Biochemist: The target is a bacterial DUF2249 domain-containing protein: MIQTNAIKVIDGRGLEPPEPFMLMMEALNGSCPGEATLLLLLREPFPLYHALDAGGFAYQTRHAADGTVEILGWRSPE

The starting antibody Fv, numbered sequentially along each chain, is: VH: QVQLVQSGAEVKKPGASVKVSCKASGYTFNGKQINWVRQAPGQGLEWMGEIILVTGVTYYDEKFQGRVTMTRDTSISTAYMELSRLRSDDTAVYYCARNRQKSGKNFAYWGQGTTVTVSS VL: DIQMTQSPSFLSASVGDRVTITCRASQSVSSNLAWYQQKPEKAPKRLIYKASILDSGVPSRFSGSGSGTEFTLTISSLQPEDFATYYCQQDFGGQNTFGQGTKLEIK

The predicted pose of the binder on its target:
Amino acid sequence: MIQTNAIKVIDGRGLEPPEPFMLMMEALNGSCPGEATLLLLLREPFPLYHALDAGGFAYQTRHAADGTVEILGWRSPE
Amino acid sequence: QVQLVQSGAEVKKPGASVKVSCKASGYTFNGKQINWVRQAPGQGLEWMGEIILVTGVTYYDEKFQGRVTMTRDTSISTAYMELSRLRSDDTAVYYCARNRQKSGKNFAYWGQGTTVTVSS
Amino acid sequence: DIQMTQSPSFLSASVGDRVTITCRASQSVSSNLAWYQQKPEKAPKRLIYKASILDSGVPSRFSGSGSGTEFTLTISSLQPEDFATYYCQQDFGGQNTFGQGTKLEIK
């Protein structure tokens, strides 16, 4: 169960590639440290993980009971 | 050399609260999450929840929802777990733990544990 | 929640034996499974993550296999220092859950 007041949510479960990818990257690139973006998908987005790593973002994936794949991303401080 | 050093043992009465600290060194504190896992005497490991340090985002196990609060103070590289309305079956060793990898929710580094005893 | 069931709960074996501990998930956890060793009065130590990747510094006699709902930890030649309790843990779902543990006793 997520507990926060600073999460942007992108529901990508009805969207066609590459739109969920683009929305996630746009949100993260515009985000400040301490802000998180939650992307909702129906399948695990392995290509997205490479882009997140290359962009200096951290992420955490959870598989909800209803089959939703939840990817929480944020800027990784150095 | 990642190290997680926890606060000392606590003895509490039923109904009280306990706050355990976990100070991290050897890594950038804000880049990772801290998980809390407890173990009652003679029992197995029980995940309580986690906090993502840079964002403050928390996830709690349903068993502890409403009684547990996880926080952090980035200025002193310290995470906290507070458990309220203590009962005798909350007697356990409480561990903080974190992953080494960028992803995944399993734990390469563990604190030494904090014994919390709840008795009348 | 995803329930993790280990078997056996207790195991007694001799030095040099091949030992197998299994972990079953109530639903698929893909390869998102870790194994931990815990000795008395010490914190757990991660042995394996992603079902089969051996953590650095862990002896090569330890190995993990499986995916989906069935997973195995194997110790190919048991050593005296392997007396411990072993836990599996899934990190696939929204919450993390551990198996109930397998206590390994050395004869």

All structures and binding effects here are computed, not measured.

VH T55 rests on target G34 and W74, VH S103 on target Y59, and VL G93 grazes target R62 and H63. Would VH T55W/S103I with VL G93S be expected to raise or lower binding?

Structural biologist: Lower it sharply, most likely. No reliable bound arrangement emerges, so contacts cannot show which replacement is responsible.

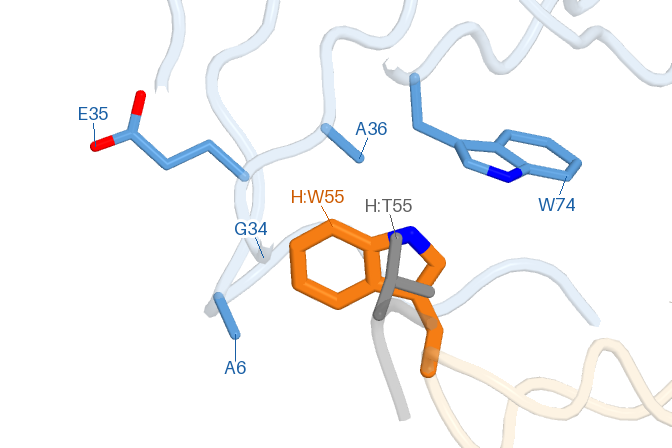
VH T55W beside target G34, A36 and W74, with the old side chain gray, the new orange and target residues blue. These views use one predicted model apiece and draw its polar contacts as dashes; a bond that most other predictions lack is treated as absent in the text.

Biochemist: VH I52 contacts target W74, VH K102 forms a salt bridge with target D53, and VL G94's backbone hydrogen-bonds to target R62. True or false: VH I52M/K102G with VL G94P weakens the starting design.

Structural biologist: True, predicted binding weakens. The antibody sits differently: VH M52 meets target H50, VH G102 bonds backbone to backbone with target A54, and VL P94 lies against target P18 and F21. Losing the original anchors may explain the shift.

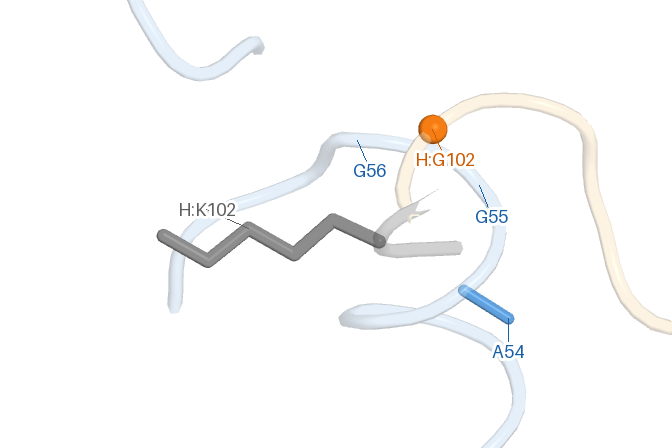
VH K102G near target A54 and G55, with the old binder overlaid on the new pose.

Biochemist: VL F92 lies against target H63, their backbones hydrogen-bonded. Does VL F92L with VH I52K/S103F, at the contacts with target W74 and Y59, hold on more tightly?

Structural biologist: Seemingly not; the modelled grip loosens greatly, leaving no dependable pose. Burying lysine's charge beside target W74 could be costly, but that replacement isn't isolated.

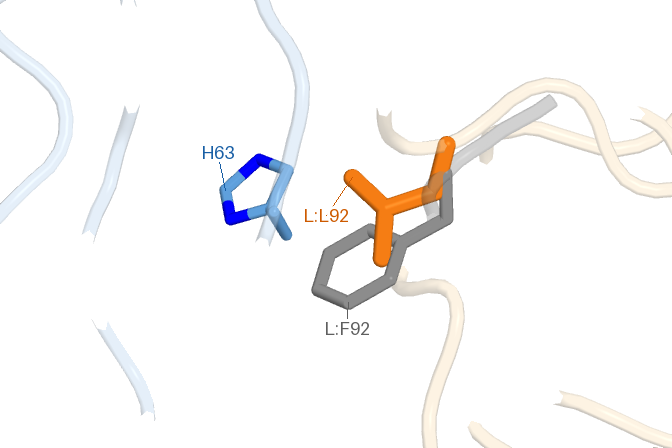
VL F92L beside target H63, with the variant overlaid on the earlier pose.

Biochemist: VH T28 only brushes target E78. Which direction does binding move with VH T28R?

Structural biologist: The prediction stays about flat. Arginine also just brushes E78, suggesting that a nearby opposite charge is not enough. The starting design remains the best design so far.

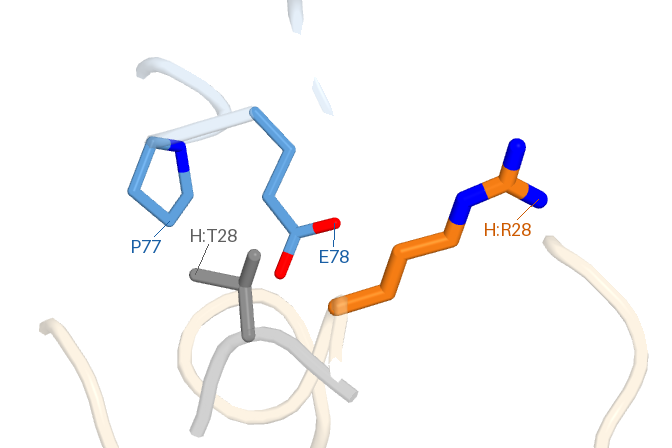
VH T28R near target P77 and E78.

Biochemist: Does VL F92Y/G94E, where the old residues bond to target H63 and R62 respectively, reduce the hold?

Structural biologist: No, the predicted hold becomes firmer, and both replacements carry forward. The earlier contacts persist, both backbones gain hydrogen bonding to target H63, and VL E94 rests against target A64. A closer-fitting loop may outweigh repulsion from nearby target E70, though neither replacement can take sole credit.

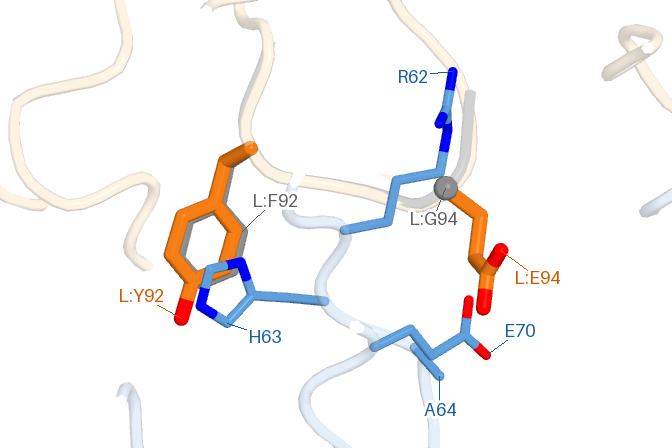
VL F92Y/G94E with target R62, H63, A64 and E70.

Biochemist: VH K105 lies along target Q60 and R62 and bonds to target T61's backbone. Assume VH K105W is introduced with VL E94F, at the contact with target A64. Is binding predicted to drop?

Structural biologist: Yes, it's predicted to drop. VH W105 contacts target Y59, Q60 and T61, and VL F94 covers target R62 through A64 and E70. However, VH N30 loses target P77 and VH V57 loses target L72, so the larger rings may unseat other loops.

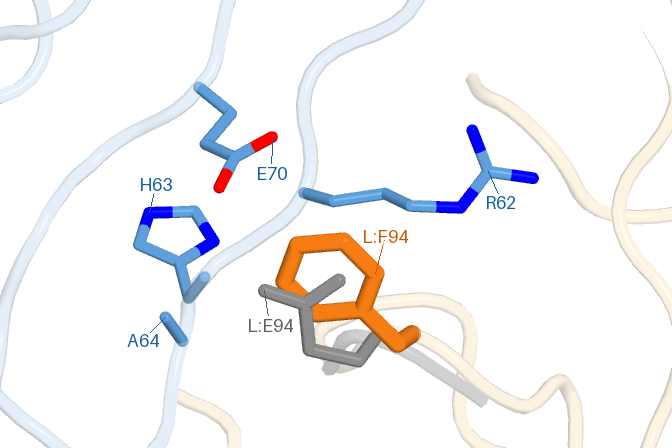
VL E94F with target R62, H63, A64 and E70.

Biochemist: VH Y59 touches target I2, R62 and L72, while VL Y92 and E94 bond to target H63. Relative to the best design so far, would VH Y59I with VL Y92T/E94W raise or lower predicted binding?

Structural biologist: Lower it greatly, most likely. VH I59 keeps only target I2, VL T92 scarcely reaches target H63, and VL W94 meets target I2, R62 and E70. Despite gains elsewhere, VH E50 loses its salt bridge to target R62. The tyrosines may help organize this region.

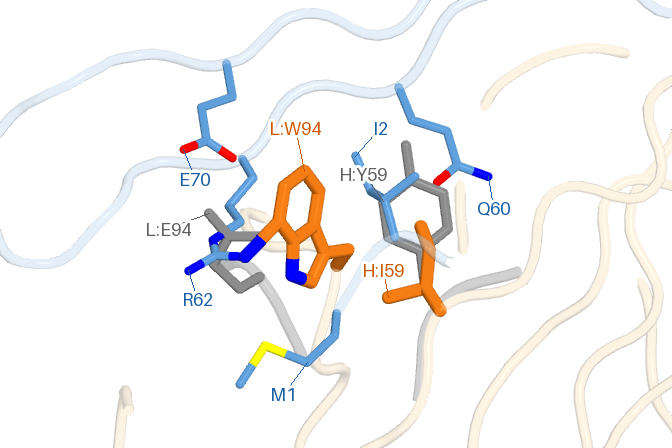
VL E94W and VH Y59I near target I2, R62 and E70, with the old binder overlaid on the new pose.

Biochemist: VH V54 contacts target W74, VH V57 target I7 and L72, and VL Y92 target H63. True or false: VH V54I/V57S with VL Y92V makes a weaker binder.

Structural biologist: True, it's predicted to be much weaker, with no trustworthy pose. Losing hydrophobic contact at VH 57 or the ring at VL 92 could contribute.

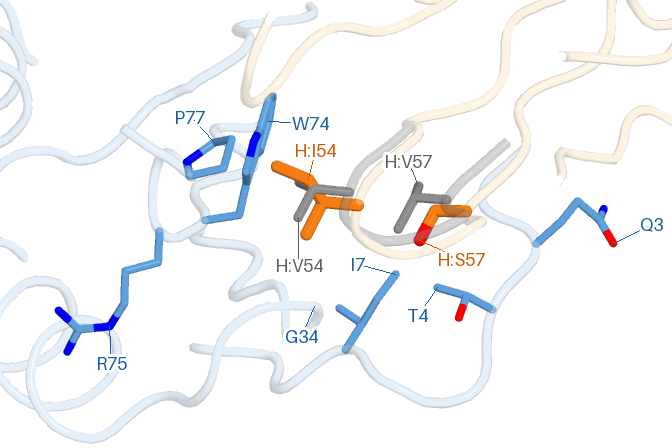
VH V54I/V57S near target I7 and W74, with the variant overlaid on the earlier pose.

Biochemist: Does VH K105R alone, replacing the lysine against target Q60, T61 and R62, hold on more tightly?

Structural biologist: Seemingly yes, by prediction, and it carries forward. Arginine still lies along target Q60 and the like-charged R62, but loses the hydrogen bond to target T61. The contacts don't explain the gain.

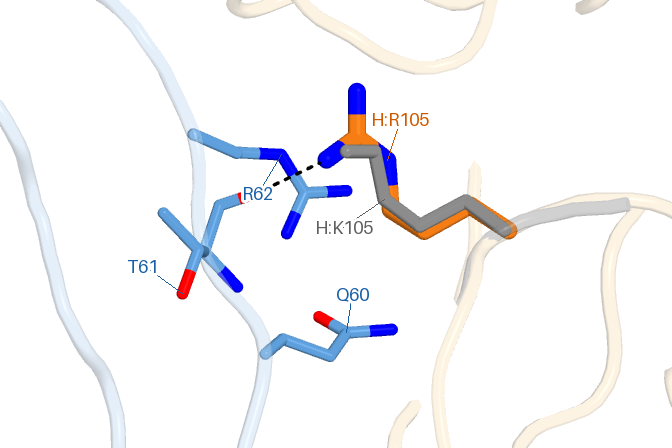
VH K105R with target Q60, T61 and R62.

Biochemist: VH V54 now touches target W74 and P77, VL E94 target R62 and A64, and VL Q95 nothing consistently. Which direction does binding move with VH V54H and VL E94I/Q95E?

Structural biologist: Computed binding hardly moves, so these aren't kept. VH H54 adds a hydrogen bond to target G34's backbone, VL I94 spreads over target R62 through A64 and E70, and VL E95 stays unengaged. VH S103 loses target Y59, so gains and losses may cancel.

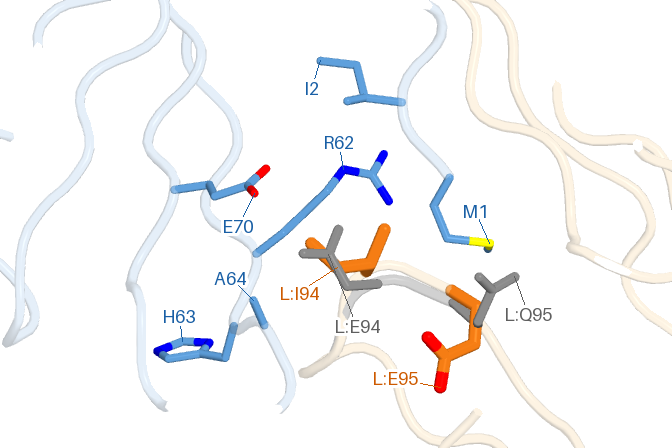
VL E94I/Q95E near target R62, H63, A64 and E70.

Biochemist: VH K102 now only skims target D53 and Y59. Does VH V54L/K102P, also replacing the valine against target W74 and P77, reduce the hold?

Structural biologist: Yes, the modelled hold is reduced. Leucine makes only glancing contact with W74 and P77, and proline with target A58 and Y59. Poorer packing or a constrained loop could be responsible.

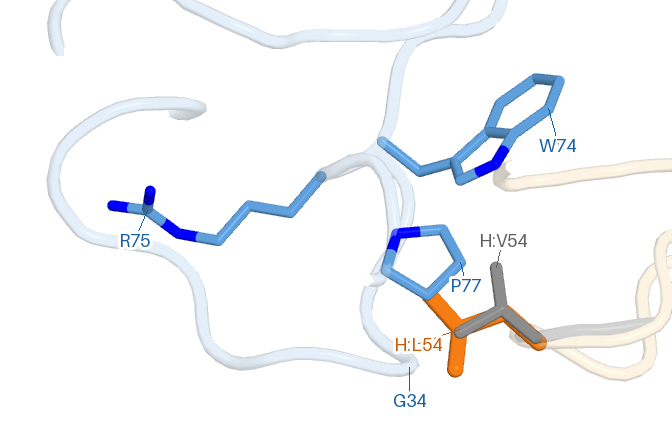
VH V54L with target G34, W74 and P77.

Biochemist: VH N30 grazes target P77, and VH I52 rests on target W74. Assuming VH N30S/I52R, is binding predicted to drop?

Structural biologist: Yes, steeply. Serine still grazes P77. Arginine bonds to target Q60 and touches target L72 and W74, but brings positive charge near target R62, while VH Y59 loses L72. Charge probably suits this largely hydrophobic spot poorly, consistent with the design containing VH I52K.

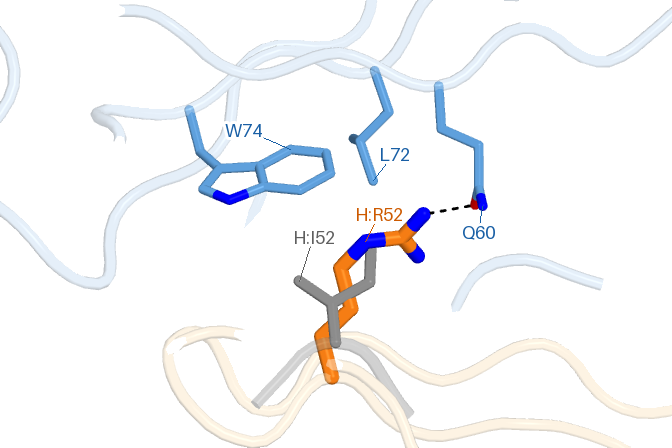
VH I52R with target Q60, L72 and W74.

Biochemist: Would VH T55R, replacing the threonine against target G34 and W74, be expected to raise or lower binding?

Structural biologist: Lower it substantially, most likely. Arginine leaves both for target I7 and E35, and VH Y59 again loses target L72. The long, charged side chain apparently cannot occupy threonine's niche.

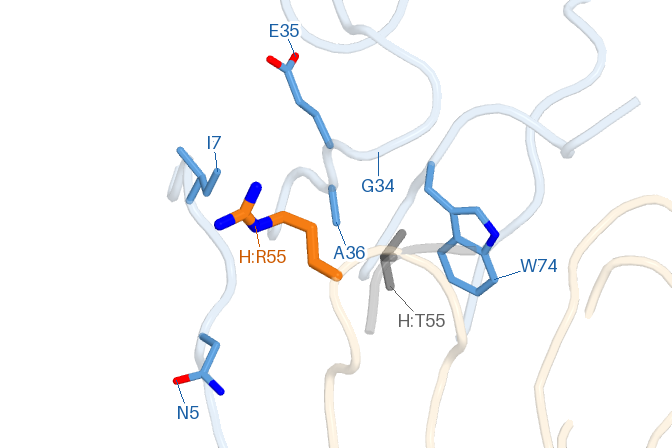
VH T55R near target I7, G34, E35 and W74.

Biochemist: VL N32 has no lasting target contact. True or false: VL N32Y weakens binding.

Structural biologist: False; predicted binding barely shifts, and it isn't kept. Tyrosine hydrogen-bonds to target E44 and touches target H63, but these extra contacts seem to bring little net benefit.

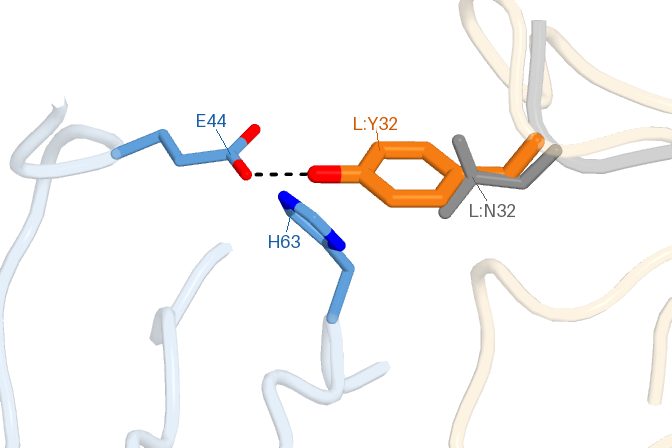
VL N32Y with target E44 and H63.

Biochemist: Does VH T55I, at the contact with target G34 and W74, grip more tightly?

Structural biologist: Seemingly not; the computed grip is similar, so threonine stays. Isoleucine preserves both contacts. Both side chains branch at the beta carbon, suggesting that shape matters more than the hydroxyl.

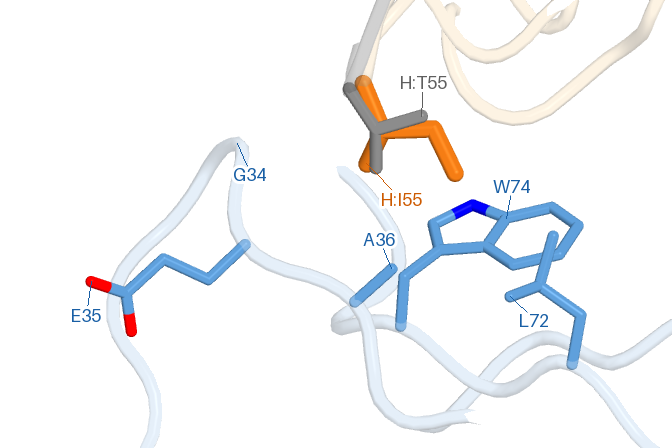
VH T55I with target G34, A36 and W74.

Biochemist: Which direction does binding move with VH T55S, at that same contact?

Structural biologist: Downward, in the prediction. Serine loses target W74 and hardly reaches target G34 and A36, while VH V57 loses target L72. Threonine's methyl group probably fills space that serine leaves empty.

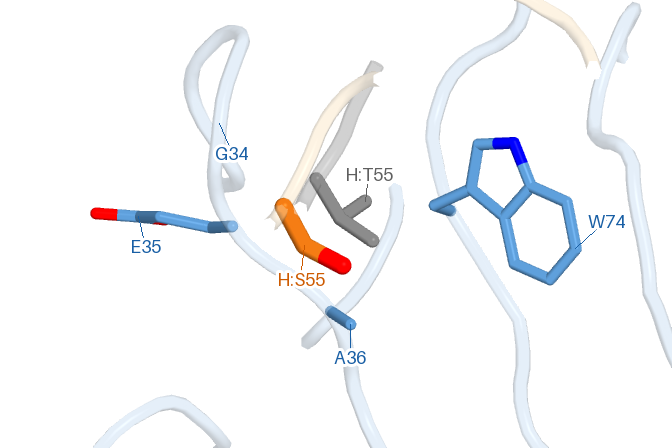
VH T55S with target G34, A36 and W74.

Biochemist: VH G31 brushes target P77, VH G56 brushes target N5, and VH R100 has no stable target contact. Assume VH G31A/G56N/R100L is introduced. Is binding predicted to drop?

Structural biologist: No, it's predicted to rise, and all three are kept. VH A31 settles against target P77 and E78, VH N56 skims target Q3 and T4, and VH L100 remains unengaged. VH Q101 gains a hydrogen bond to target Y59's backbone as VH S103 lets go of that residue. Alanine's methyl or a reshaped loop may help, but their effects aren't separated.

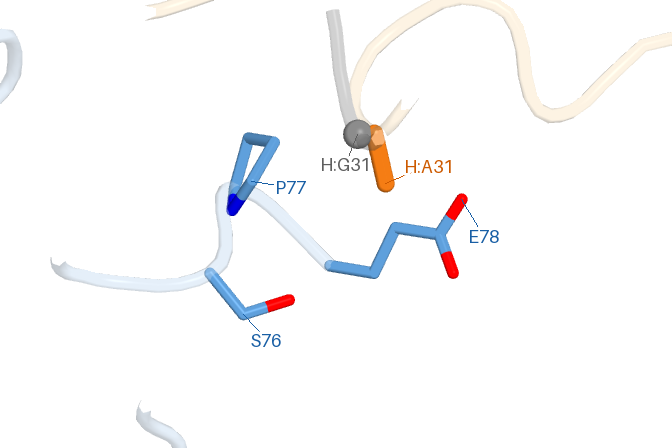
VH G31A with target S76, P77 and E78.

Biochemist: Which design is best overall?

Structural biologist: VH G31A/G56N/R100L/K105R with VL F92Y/G94E, which has a confidently modelled interface and is predicted to bind far better than the start: VH: QVQLVQSGAEVKKPGASVKVSCKASGYTFNAKQINWVRQAPGQGLEWMGEIILVTNVTYYDEKFQGRVTMTRDTSISTAYMELSRLRSDDTAVYYCARNLQKSGRNFAYWGQGTTVTVSS VL: DIQMTQSPSFLSASVGDRVTITCRASQSVSSNLAWYQQKPEKAPKRLIYKASILDSGVPSRFSGSGSGTEFTLTISSLQPEDFATYYCQQDYGEQNTFGQGTKLEIK

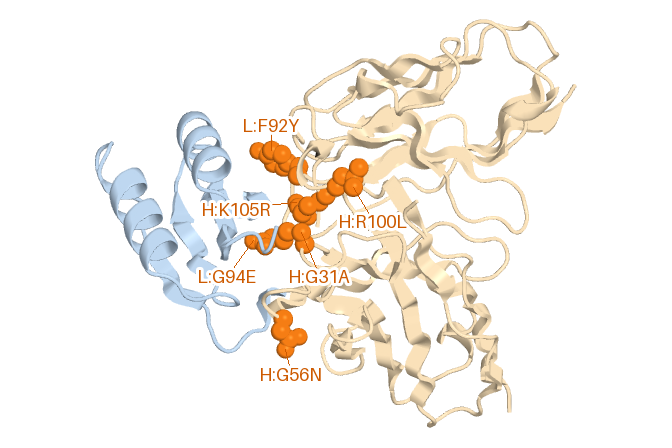
The final complex, with the target pale blue, the binder pale orange and replaced side chains as orange spheres.

Biochemist: What does this target want from a binder?

Structural biologist: The predictions favor compact, beta-branched side chains at VH 52, 54, 55 and 57, covering the patch around target L72 and W74. They retain VH E50 pairing with target R62, VH T58 bonding to target Q3, and VH Y59 spanning target I2, R62 and L72. They also favor arginine at VH 105 and, less separably, alanine at VH 31 and an aromatic at VL 92, with the backbones of VL 92 and 94 bonding to target H63 and R62.

They argue against positive charge at VH 52 or 55, shrinking VH 55 to serine, and bulky aromatics together at VH 105 and VL 94. New contacts appear to help little when they cost the existing hydrophobic fit.